# Designing a minibinder against a Saccharibacteria ASCH domain

A tyrosine projects from a helix of the target, offering a ring to pack against and a hydroxyl for hydrogen bonding amid many charged side chains. The target is an ASCH domain-containing protein from unclassified Candidatus Saccharibacteria, possibly one domain of it, and the binder has 86 residues. All structures and binding outcomes here are computed, not measured.

Target sequence: MLAYHEVSLDQLGSVLENGLRQGNRGSKGDDKMIVETDEYLDVRCPKHLKAQGVSRAKNIYAYIRSGDEIIDIVDGSRVSIEEFVERSRGGLLEISVDDRRCFVSDLDTYDALKAAIEGRVNRSELERLADSYWSKVKPVTESADYRRPELMITYDLSPIDLTRLS

Starting binder: MELFRNIEEFRNYEEMRRLAERMSPEDLAELIELRRDLYELADDNPGDPRIQRLIEVAERVLDIYVELRREASRRSGGGSSSSSRR

Here is the predicted structure of the unmutated complex.
């Protein structure tokens, strides 16, 4: 299946030459709340997902396509590929993925947990929100009608799987 | 929770850095939960300087942990990916 991944312009050449690897956070590693949220989630990751390579901290992430449109993770808007290329601030890659090794997650539940970690909610609420997030992670081959879906790729992509769009 | 015992006594960056370097992912999750407990305690005891000090140390250790993870990621080399997700 085809999906879409942004790469900073300074990393684009290296990515096109070497591919995309698990465990490389890119610019997400600069965001304290994303790092905290991802690590908190991974501690609570169900064993059956973990055994299949699911990990917030390690997986490669991509935008999901709906028809001829990309689902923008910021607000869930459906945007043409051409418009998304114009809006991207870095290099945009079209990536070819094995959908049997990919999962879809609900960014609305992710952001609810991230907001709770930033805020002043009690421990039991953090645990509930983390479990809620994981309950909505499923194989991308299963139907999901999430407002803001995110693709999780559990394996490394080689350069032959990547096509530069911008 | 032995790792976070007497966390309020940490007074400088180097002590906090050594703590952050020893933390496992499980320790990180526990520190996040401790910070939540401290916020709740602060709400129940407004203006208590000891509670504020504990929150400050917890936040600083978490900041350092994030920095160390970023440095380790840069050192692993190879292909790099940038995620646009917020």
């Amino acid at each position: 299946m085809l999906a879409y991944h942004e790469v900073s312009l300074d990393q684009l050449g290296s990515v096109l030459e070497n591919g995309l690897r698990q465990g490389n956070r890119g610019s997400k590693g600069d965001d304290k709340m994303i790092v905290e949220t991802d690590e908190y989630l991974d501690v609570r990751c169900p064993k059956h997902l973990k055994a299949q390579g699911v990990s917030r901290a390690k997986n490669i992430y991509a935008y999901i396509r709906s028809g001829d449109e990309i689902i923008d993770i910021v607000d869930g808007s459906r945007v043409s590929i051409e418009e998304f290329v114009e809006r991207s601030r870095g290099g945009l890659l079209e990536i070819s993925v094995d959908d049997r090794r990919c999962f879809v997650s609900d960014l609305d539940t992710y952001d609810a947990l991230k907001a709770a970690i930033e805020g002043r909610v009690n421990r039991s609420e953090l645990e509930r929100l983390a479990d809620s997030y994981w309950s909505k992670v499923k194989p991308v081959t299963e139907s999901a009608d999430y407002r803001r879906p995110e693709l999780m790729i559990t394996y490394d992509l080689s350069p032959i799987d990547l096509t530069r769009l911008s | 929770m032995e790792l976070f015992r007497n966390i309020e006594e940490f007074r400088n960056y180097e002590e906090m850095r050594r703590l952050a370097e020893r933390m496992s992912p499980e320790d990180l999750a526990e520190l996040i939960e401790l910070r939540r407990d401290l916020y709740e305690l602060a709400d129940d005891n407004p203006g208590d300087p000891r509670i504020q000090r504990l929150i400050e140390v917890a936040e600083r250790v978490l900041d350092i942990y994030v920095e160390l993870r970023r440095e380790a990621s840069r050192r692993s080399g190879g292909g790099s990916s940038s995620s646009s997700r917020r």

In the starting model, binder helix 2 lies across target Glu36, Tyr40 and the stretch from Ala116 to Leu126. Helix 3 meets target Asp30, Lys32 and Glu39, and a serine-rich tail trails over the neighboring surface. Each round is compared with the parent sequence, the best design up to that point.

## Round 1: Asp63Lys, Arg69Glu

Asp63Lys with Arg69Glu is predicted to be strongly deleterious. In the parent, these helix 3 residues form salt bridges, Asp63 with target Lys32 and Arg69 with target Glu39. Reversing both charges could turn two attractions into repulsions, although the variant gives no reliable pose in which to check this.

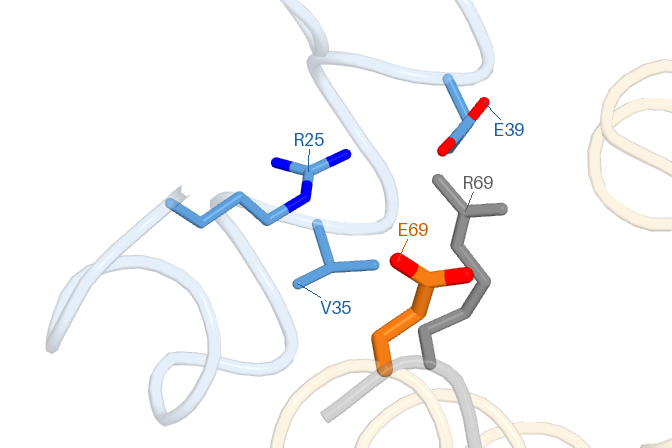
Arg69Glu near target Arg25, Val35 and Glu39, with the old side chain gray, the new one orange and target residues blue. Each close-up shows one of several predicted models, with close polar atoms joined by dashes; the text follows the consensus of the predictions, so the two can differ.

## Round 2: Leu62Met, Arg69Glu

With Leu62Met and Arg69Glu, predicted binding is weaker. Leu62 on helix 3 rests against target Glu36 in the parent, and the variant again cannot be placed with confidence. The shared charge reversal opposite target Glu39 is the likelier cause, but the methionine may contribute.

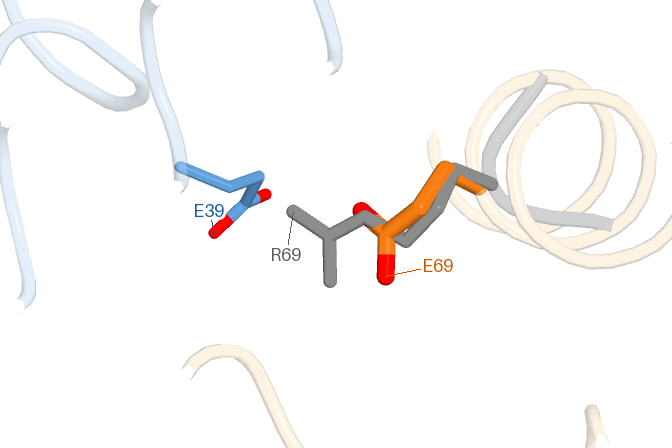
Arg69Glu beside target Glu39.

## Round 3: Arg36His, Tyr39Phe

Arg36His and Tyr39Phe raise predicted affinity sharply, and both are carried forward. On helix 2, Arg36 hydrogen-bonds to the backbone of target Ala116 and Gly119. His36 bonds instead to the backbone of Ile117 and Val121, and packs against target Ile117, Asn122 and Leu126. Phe39 keeps the tyrosine's contact with target Arg120.

A compact, polar ring may fit this backbone-lined spot better than a long, flexible arginine, though neither edit is tested alone. The gain comes despite binder Ile32 losing its contact with target Ile117.

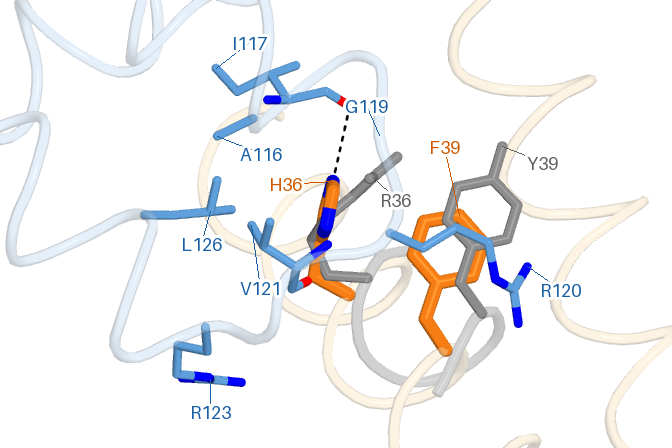
Arg36His and Tyr39Phe among target Ala116, Ile117, Arg120, Val121 and Leu126.

## Round 4: Asp63Glu, Ser82Pro

Asp63Glu with Ser82Pro is predicted to be neutral, so the parent stays. Glu63 still lies against target Lys32 but loses the salt bridge, suggesting that this bridge is dispensable. In the tail, proline settles on target Val7, where serine only grazed the surface.

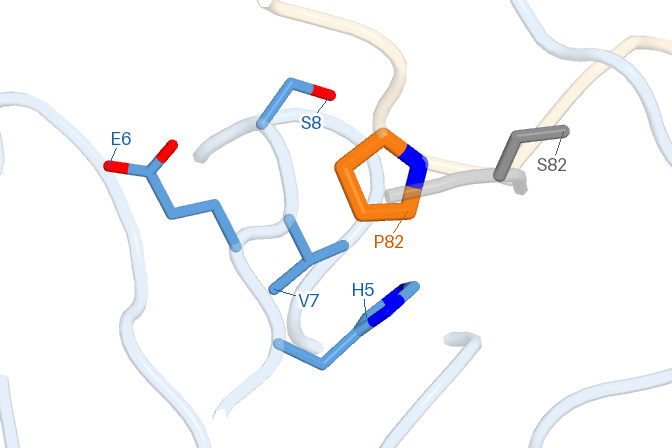
Ser82Pro near target His5, Glu6, Val7 and Ser8, with the old binder overlaid on the new pose.

## Round 5: Ser83Gly, Arg85Gln

Predicted binding is essentially unchanged by Ser83Gly and Arg85Gln, and neither is kept. Glycine gives up a hydrogen bond to the backbone of target Tyr61. Glutamine retains contact with target Ile73 but loses arginine's salt bridges to Asp111 and Glu150. These tail contacts may be worth little, or relief from nearby target Arg56 and Arg148 may offset their loss.

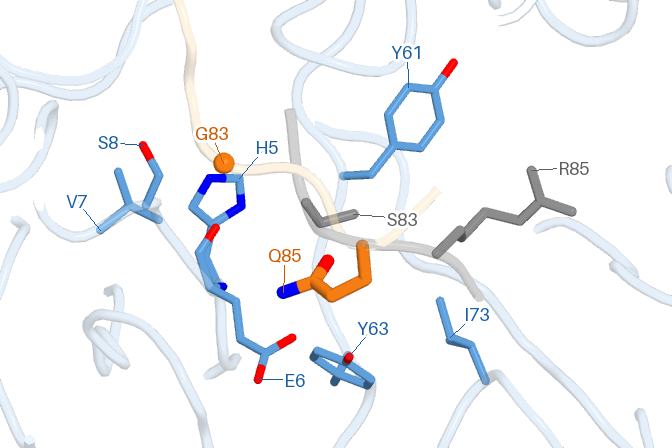
Arg85Gln and Ser83Gly near target His5, Tyr61, Tyr63 and Ile73.

## Round 6: Met1Trp, Pro25Trp, Ser84Trp, Arg85Val

Predicted affinity falls with Met1Trp, Pro25Trp, Ser84Trp and Arg85Val. Trp1 remains peripheral, while Trp25 on helix 2 gains packing against target Glu39, Asp42 and Ala57. In the tail, Trp84 loses a backbone hydrogen bond to target Tyr63, and Val85 loses the arginine's salt bridges. The pose moves, perhaps to accommodate the added bulk, but no single edit can be blamed.

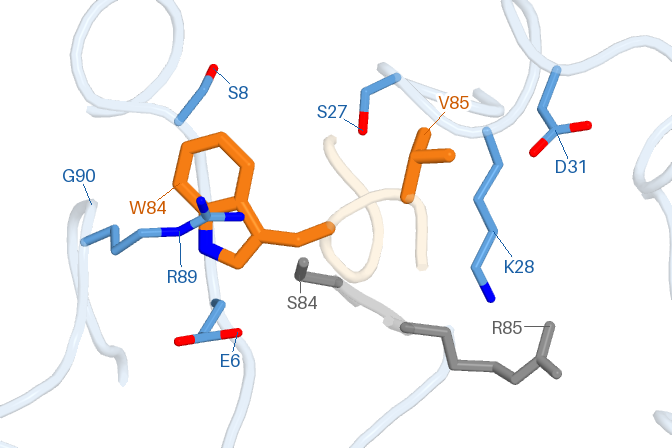
Ser84Trp and Arg85Val near target Glu6, Ser8, Ser27 and Lys28.

## Round 7: His36Phe, Asp37Lys, Glu40Arg, Arg86Glu

His36Phe, Asp37Lys, Glu40Arg and Arg86Glu make predicted binding much weaker, leaving no trustworthy pose. Phenylalanine cannot supply histidine's hydrogen bonds, and Lys37 puts a positive charge where aspartate paired with target Arg123. Either could be costly. Glu40 and Arg86 make only glancing contacts in the parent, though Arg40 would add more positive charge near the target's arginines.

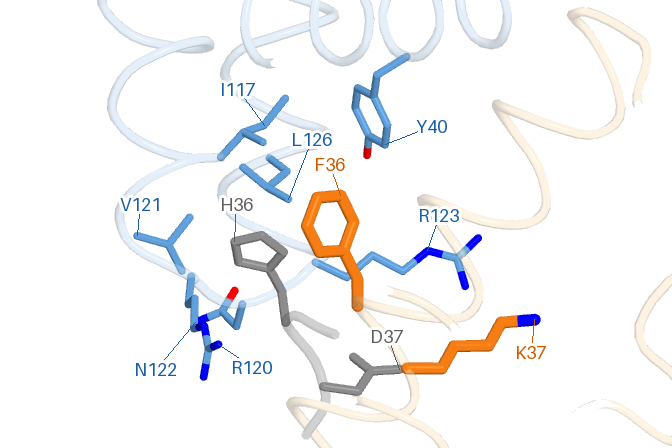
His36Phe and Asp37Lys near target Tyr40, Ile117, Val121, Arg123 and Leu126.

## Round 8: Asp63Gln, Val66Trp, Ser80Asp, Arg86Trp

The combination of Asp63Gln, Val66Trp, Ser80Asp and Arg86Trp is predicted to be neutral and is not retained. Trp66 extends valine's packing to target Asp30, and Asp80 bonds to target Asn24 through the backbone. Trp86 replaces a loosely placed arginine and nestles among target Ile34, Ile73, Leu107 and Tyr110. Meanwhile, Gln63 and binder Glu59 lack the parent's salt bridges to target Lys32, so gains and losses may cancel.

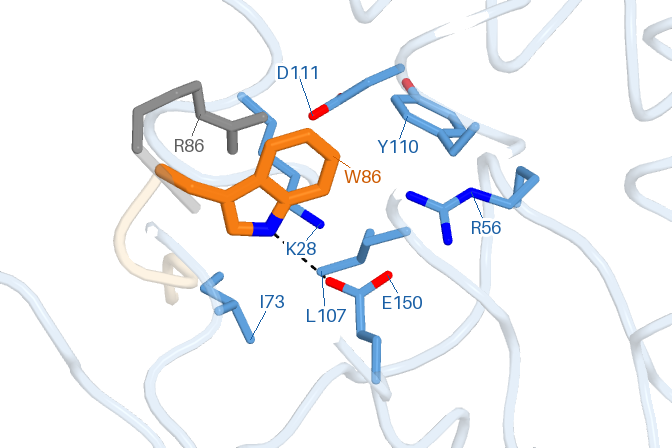
Arg86Trp among target Lys28, Ile73, Leu107, Tyr110 and Glu150.

## Round 9: Pro25Ile, Phe39Leu, Glu40Trp, Asp43Trp

A large drop in predicted affinity follows Pro25Ile, Phe39Leu, Glu40Trp and Asp43Trp, all on helix 2. Ile25 gains packing on target Glu39 and Val43, and Leu39 still touches target Arg120. However, Trp43 forfeits the salt bridge to Arg120, neither tryptophan finds a firm contact, and binder His36 loses target Asn122. Trading acids for large hydrophobic rings probably suits this polar edge poorly.

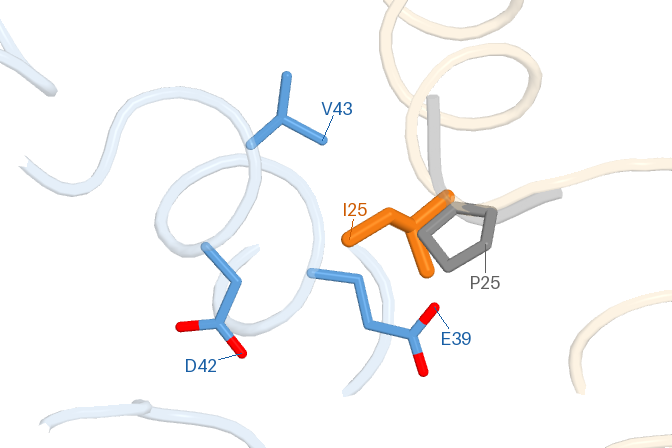
Pro25Ile beside target Glu39, Asp42 and Val43.

## Round 10: Glu33Asp, Val66Ala, Ser73Arg, Ser81Gly

Glu33Asp, Val66Ala, Ser73Arg and Ser81Gly are together predicted to be beneficial, and all four enter the parent sequence. The shorter Asp33 keeps the hydrogen bond to target Tyr40 and the salt bridge to Arg123, while no longer sitting close to the like-charged Glu127. On helix 3, Arg73 reaches a surface that serine did not, pairing with target Asp30 and bonding to the Gly26 backbone. Ala66 keeps target Lys32 but releases Val35, and Gly81 stays marginal.

The pose also shifts. Binder Ile32 regains target Ile117, Arg35 trades its bridge with target Glu36 for a bond to the Glu118 backbone, and Asp43 parts from target Arg120. The credit belongs to the set as a whole.

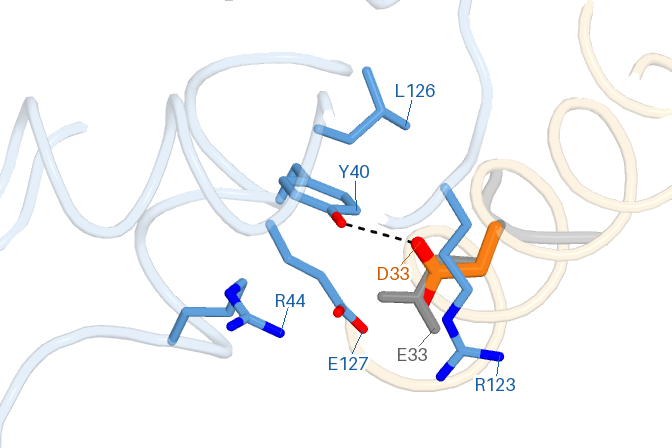
Glu33Asp near target Tyr40, Arg123 and Glu127.

## Round 11: Asp37Gly, Glu40Ile

With Asp37Gly and Glu40Ile, predicted binding is far weaker. Ile40 touches target Asn122 as glutamate did, but Gly37 abandons the salt bridge and packing with target Arg123. Binder Arg35 also loses its bond to target Glu118. The missing acid at 37 is a plausible cause, and glycine may also loosen helix 2.

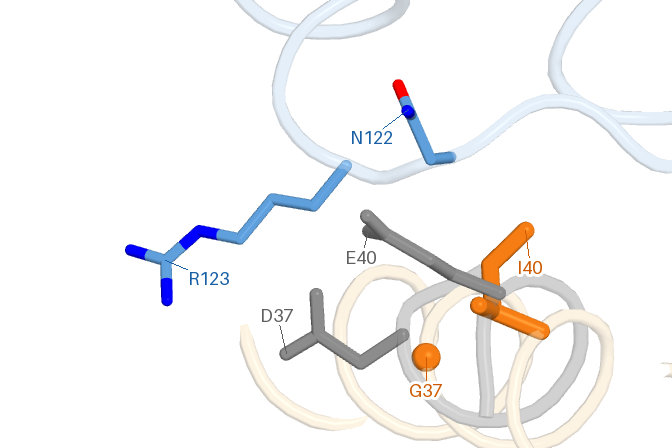
Glu40Ile and Asp37Gly beside target Asn122 and Arg123.

## Round 12: Leu62Phe, Arg70Thr, Ser84Ala, Arg85Met

Leu62Phe, Arg70Thr, Ser84Ala and Arg85Met lower predicted affinity steeply. Phe62 gains packing on target Glu36, while the two tail edits give up only faint contacts. Thr70 still touches target Asp30 but lacks arginine's hydrogen bond to its backbone, and binder Arg35 swings from target Glu118 back to Glu36. The lost backbone bonds may matter, though the contacts do not fully explain so large a fall.

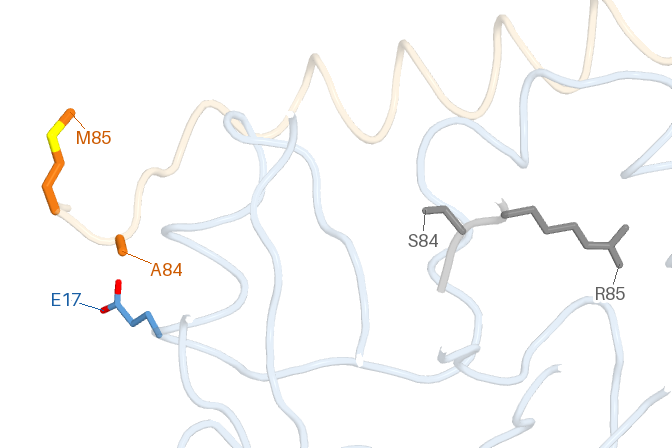
Arg85Met and Ser84Ala with target Glu17, the old binder overlaid on the new pose.

## Round 13: Arg35Lys, His36Phe, Phe39Gln, Ser83Trp

The set Arg35Lys, His36Phe, Phe39Gln and Ser83Trp is predicted to be highly deleterious. Lys35 and Phe36 lose their predecessors' hydrogen bonds to the backbone of target Ile117, Glu118 and Val121, although Phe36 still packs there. Gln39 stays on target Arg120, and Trp83 spreads over target His5, Tyr61 and Tyr63. Packing apparently cannot replace polar groups that match the target's exposed backbone.

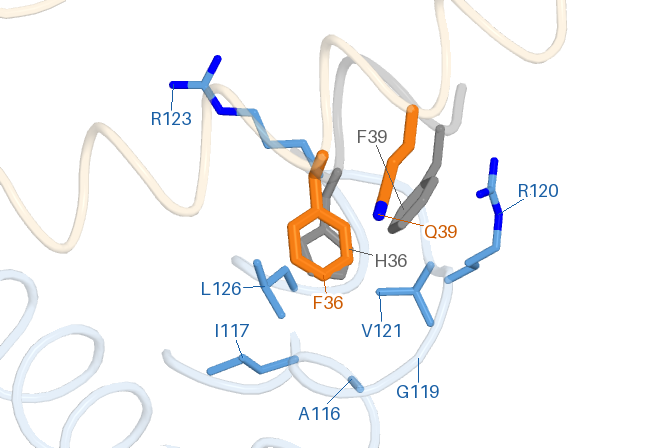
His36Phe and Phe39Gln among target Ile117, Arg120, Val121 and Leu126.

## Round 14: Glu40Leu, Leu62Met, Arg69Glu, Arg85Tyr

Predicted binding weakens with Glu40Leu, Leu62Met, Arg69Glu and Arg85Tyr. Leu40 loses target Asn122, Met62 is as marginal as leucine, and Tyr85 picks up target Leu107. Glu69 loses the salt bridge to target Glu39 and merely brushes Val35. This reversal has now accompanied a decline in three settings, suggesting that the bridge outweighs arginine's closeness to target Arg25.

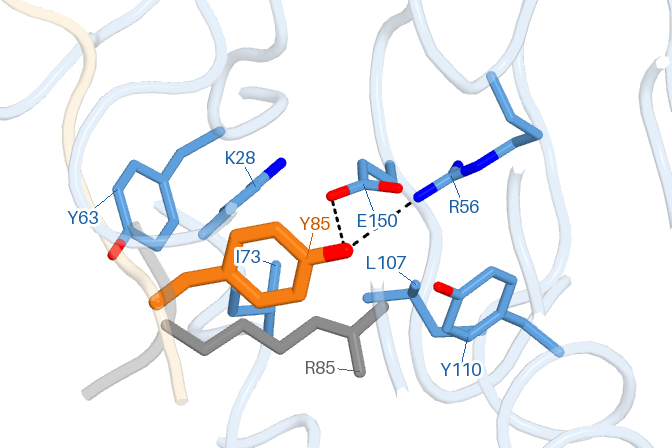
Arg85Tyr near target Lys28, Ile73, Leu107 and Tyr110.

## Round 15: Arg35Asp, Arg73Met, Ser83Arg, Arg86Ile

Arg35Asp, Arg73Met, Ser83Arg and Arg86Ile bring a large fall in predicted affinity and a shifted pose. Asp35 pairs with target Arg120 in place of arginine's backbone bonds. Met73 packs on target Arg25 and Gly29 but loses the polar links to Gly26 and Asp30. In the tail, Arg83 gains a bridge to target Asp38, while Ile86 loses one to Asp72. The new pairings seem poor compensation for loosening both helices' hold on the target.

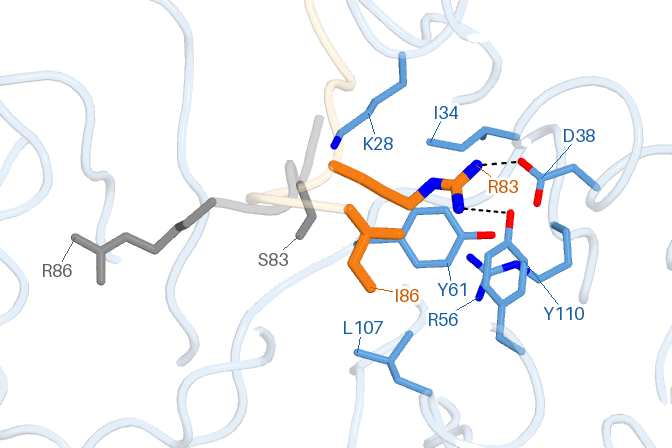
Arg86Ile and Ser83Arg near target Lys28, Asp38, Arg56 and Tyr61, with the old binder overlaid on the new pose.

## Round 16: Phe39Leu, Arg73Pro

Phe39Leu with Arg73Pro is predicted to be deleterious. Leu39 maintains contact with target Arg120, but Pro73 loses all of arginine's contacts and may distort helix 3. The pose moves, and binder Arg74 takes over the bridge to target Asp30. That substitution may soften the loss, and a cost from Leu39 cannot be excluded.

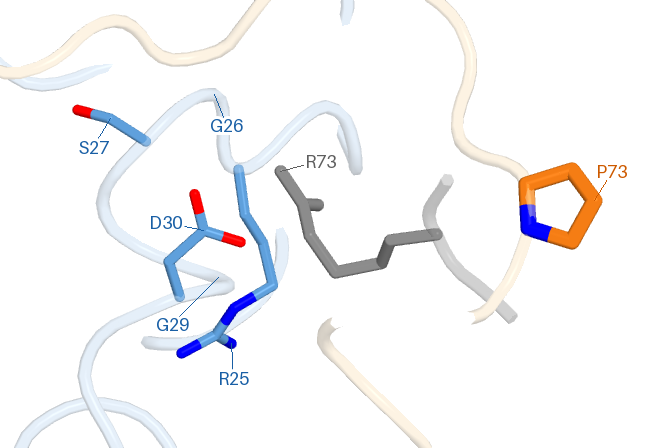
Arg73Pro near target Gly26, Gly29 and Asp30.

## Round 17: Glu40Asp, Ser82Gly

Glu40Asp and Ser82Gly leave predicted affinity about level, and the parent stands. Aspartate preserves both the negative charge and the contact with target Asn122, while Gly82 removes only faint tail contacts.

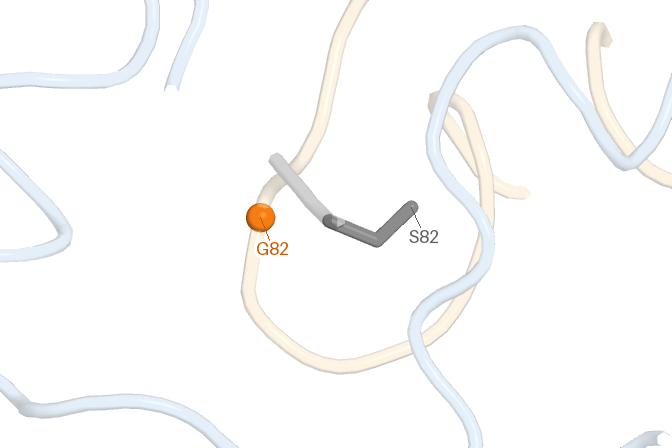
Ser82Gly with the old binder overlaid on the new pose and no target residue close enough to draw.

## What the target wants from a binder

The best design comes from round 10 and carries Glu33Asp, Arg36His, Tyr39Phe, Val66Ala, Ser73Arg and Ser81Gly. Its interface is confidently modelled, and its predicted binding is much stronger than that of the starting binder.

Final binder: MELFRNIEEFRNYEEMRRLAERMSPEDLAELIDLRHDLFELADDNPGDPRIQRLIEVAERVLDIYAELRREARRRSGGGSGSSSRR

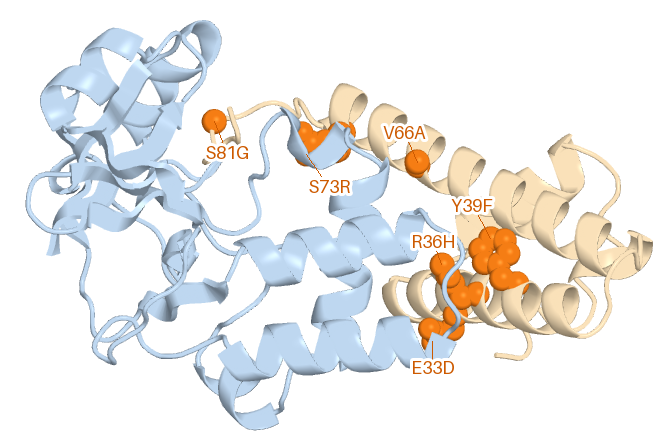
The final complex, with the target pale blue, the binder pale orange and side chains that differ from the start as orange spheres.

Every round combines edits, so preferences at single positions are inferences. On binder helix 2, the predictions favor Arg35 and His36 bonding to the target backbone between Ile117 and Val121. They favor acids at 33 and 37 for target Arg123, with Asp33 also bonding to Tyr40. Phe39 against target Arg120 and either acid at 40 complete this face, alongside the unedited packing of Leu28, Ala29 and Ile32.

On helix 3, the predictions favor arginines at 69, 70 and 73, which engage target Glu39, Asp30 and the Gly26 backbone. Positions 63 and 66, facing target Lys32, appear more tolerant, though lysine at 63 is suspect.

The predictions argue against reversing charges at 37 or 69, putting phenylalanine at 36, and replacing the acids at 40 and 43 with hydrophobic residues. Tail contacts vary from model to model, and extra packing there never coincides with better predicted binding, so the polar contacts of the two helices deserve priority.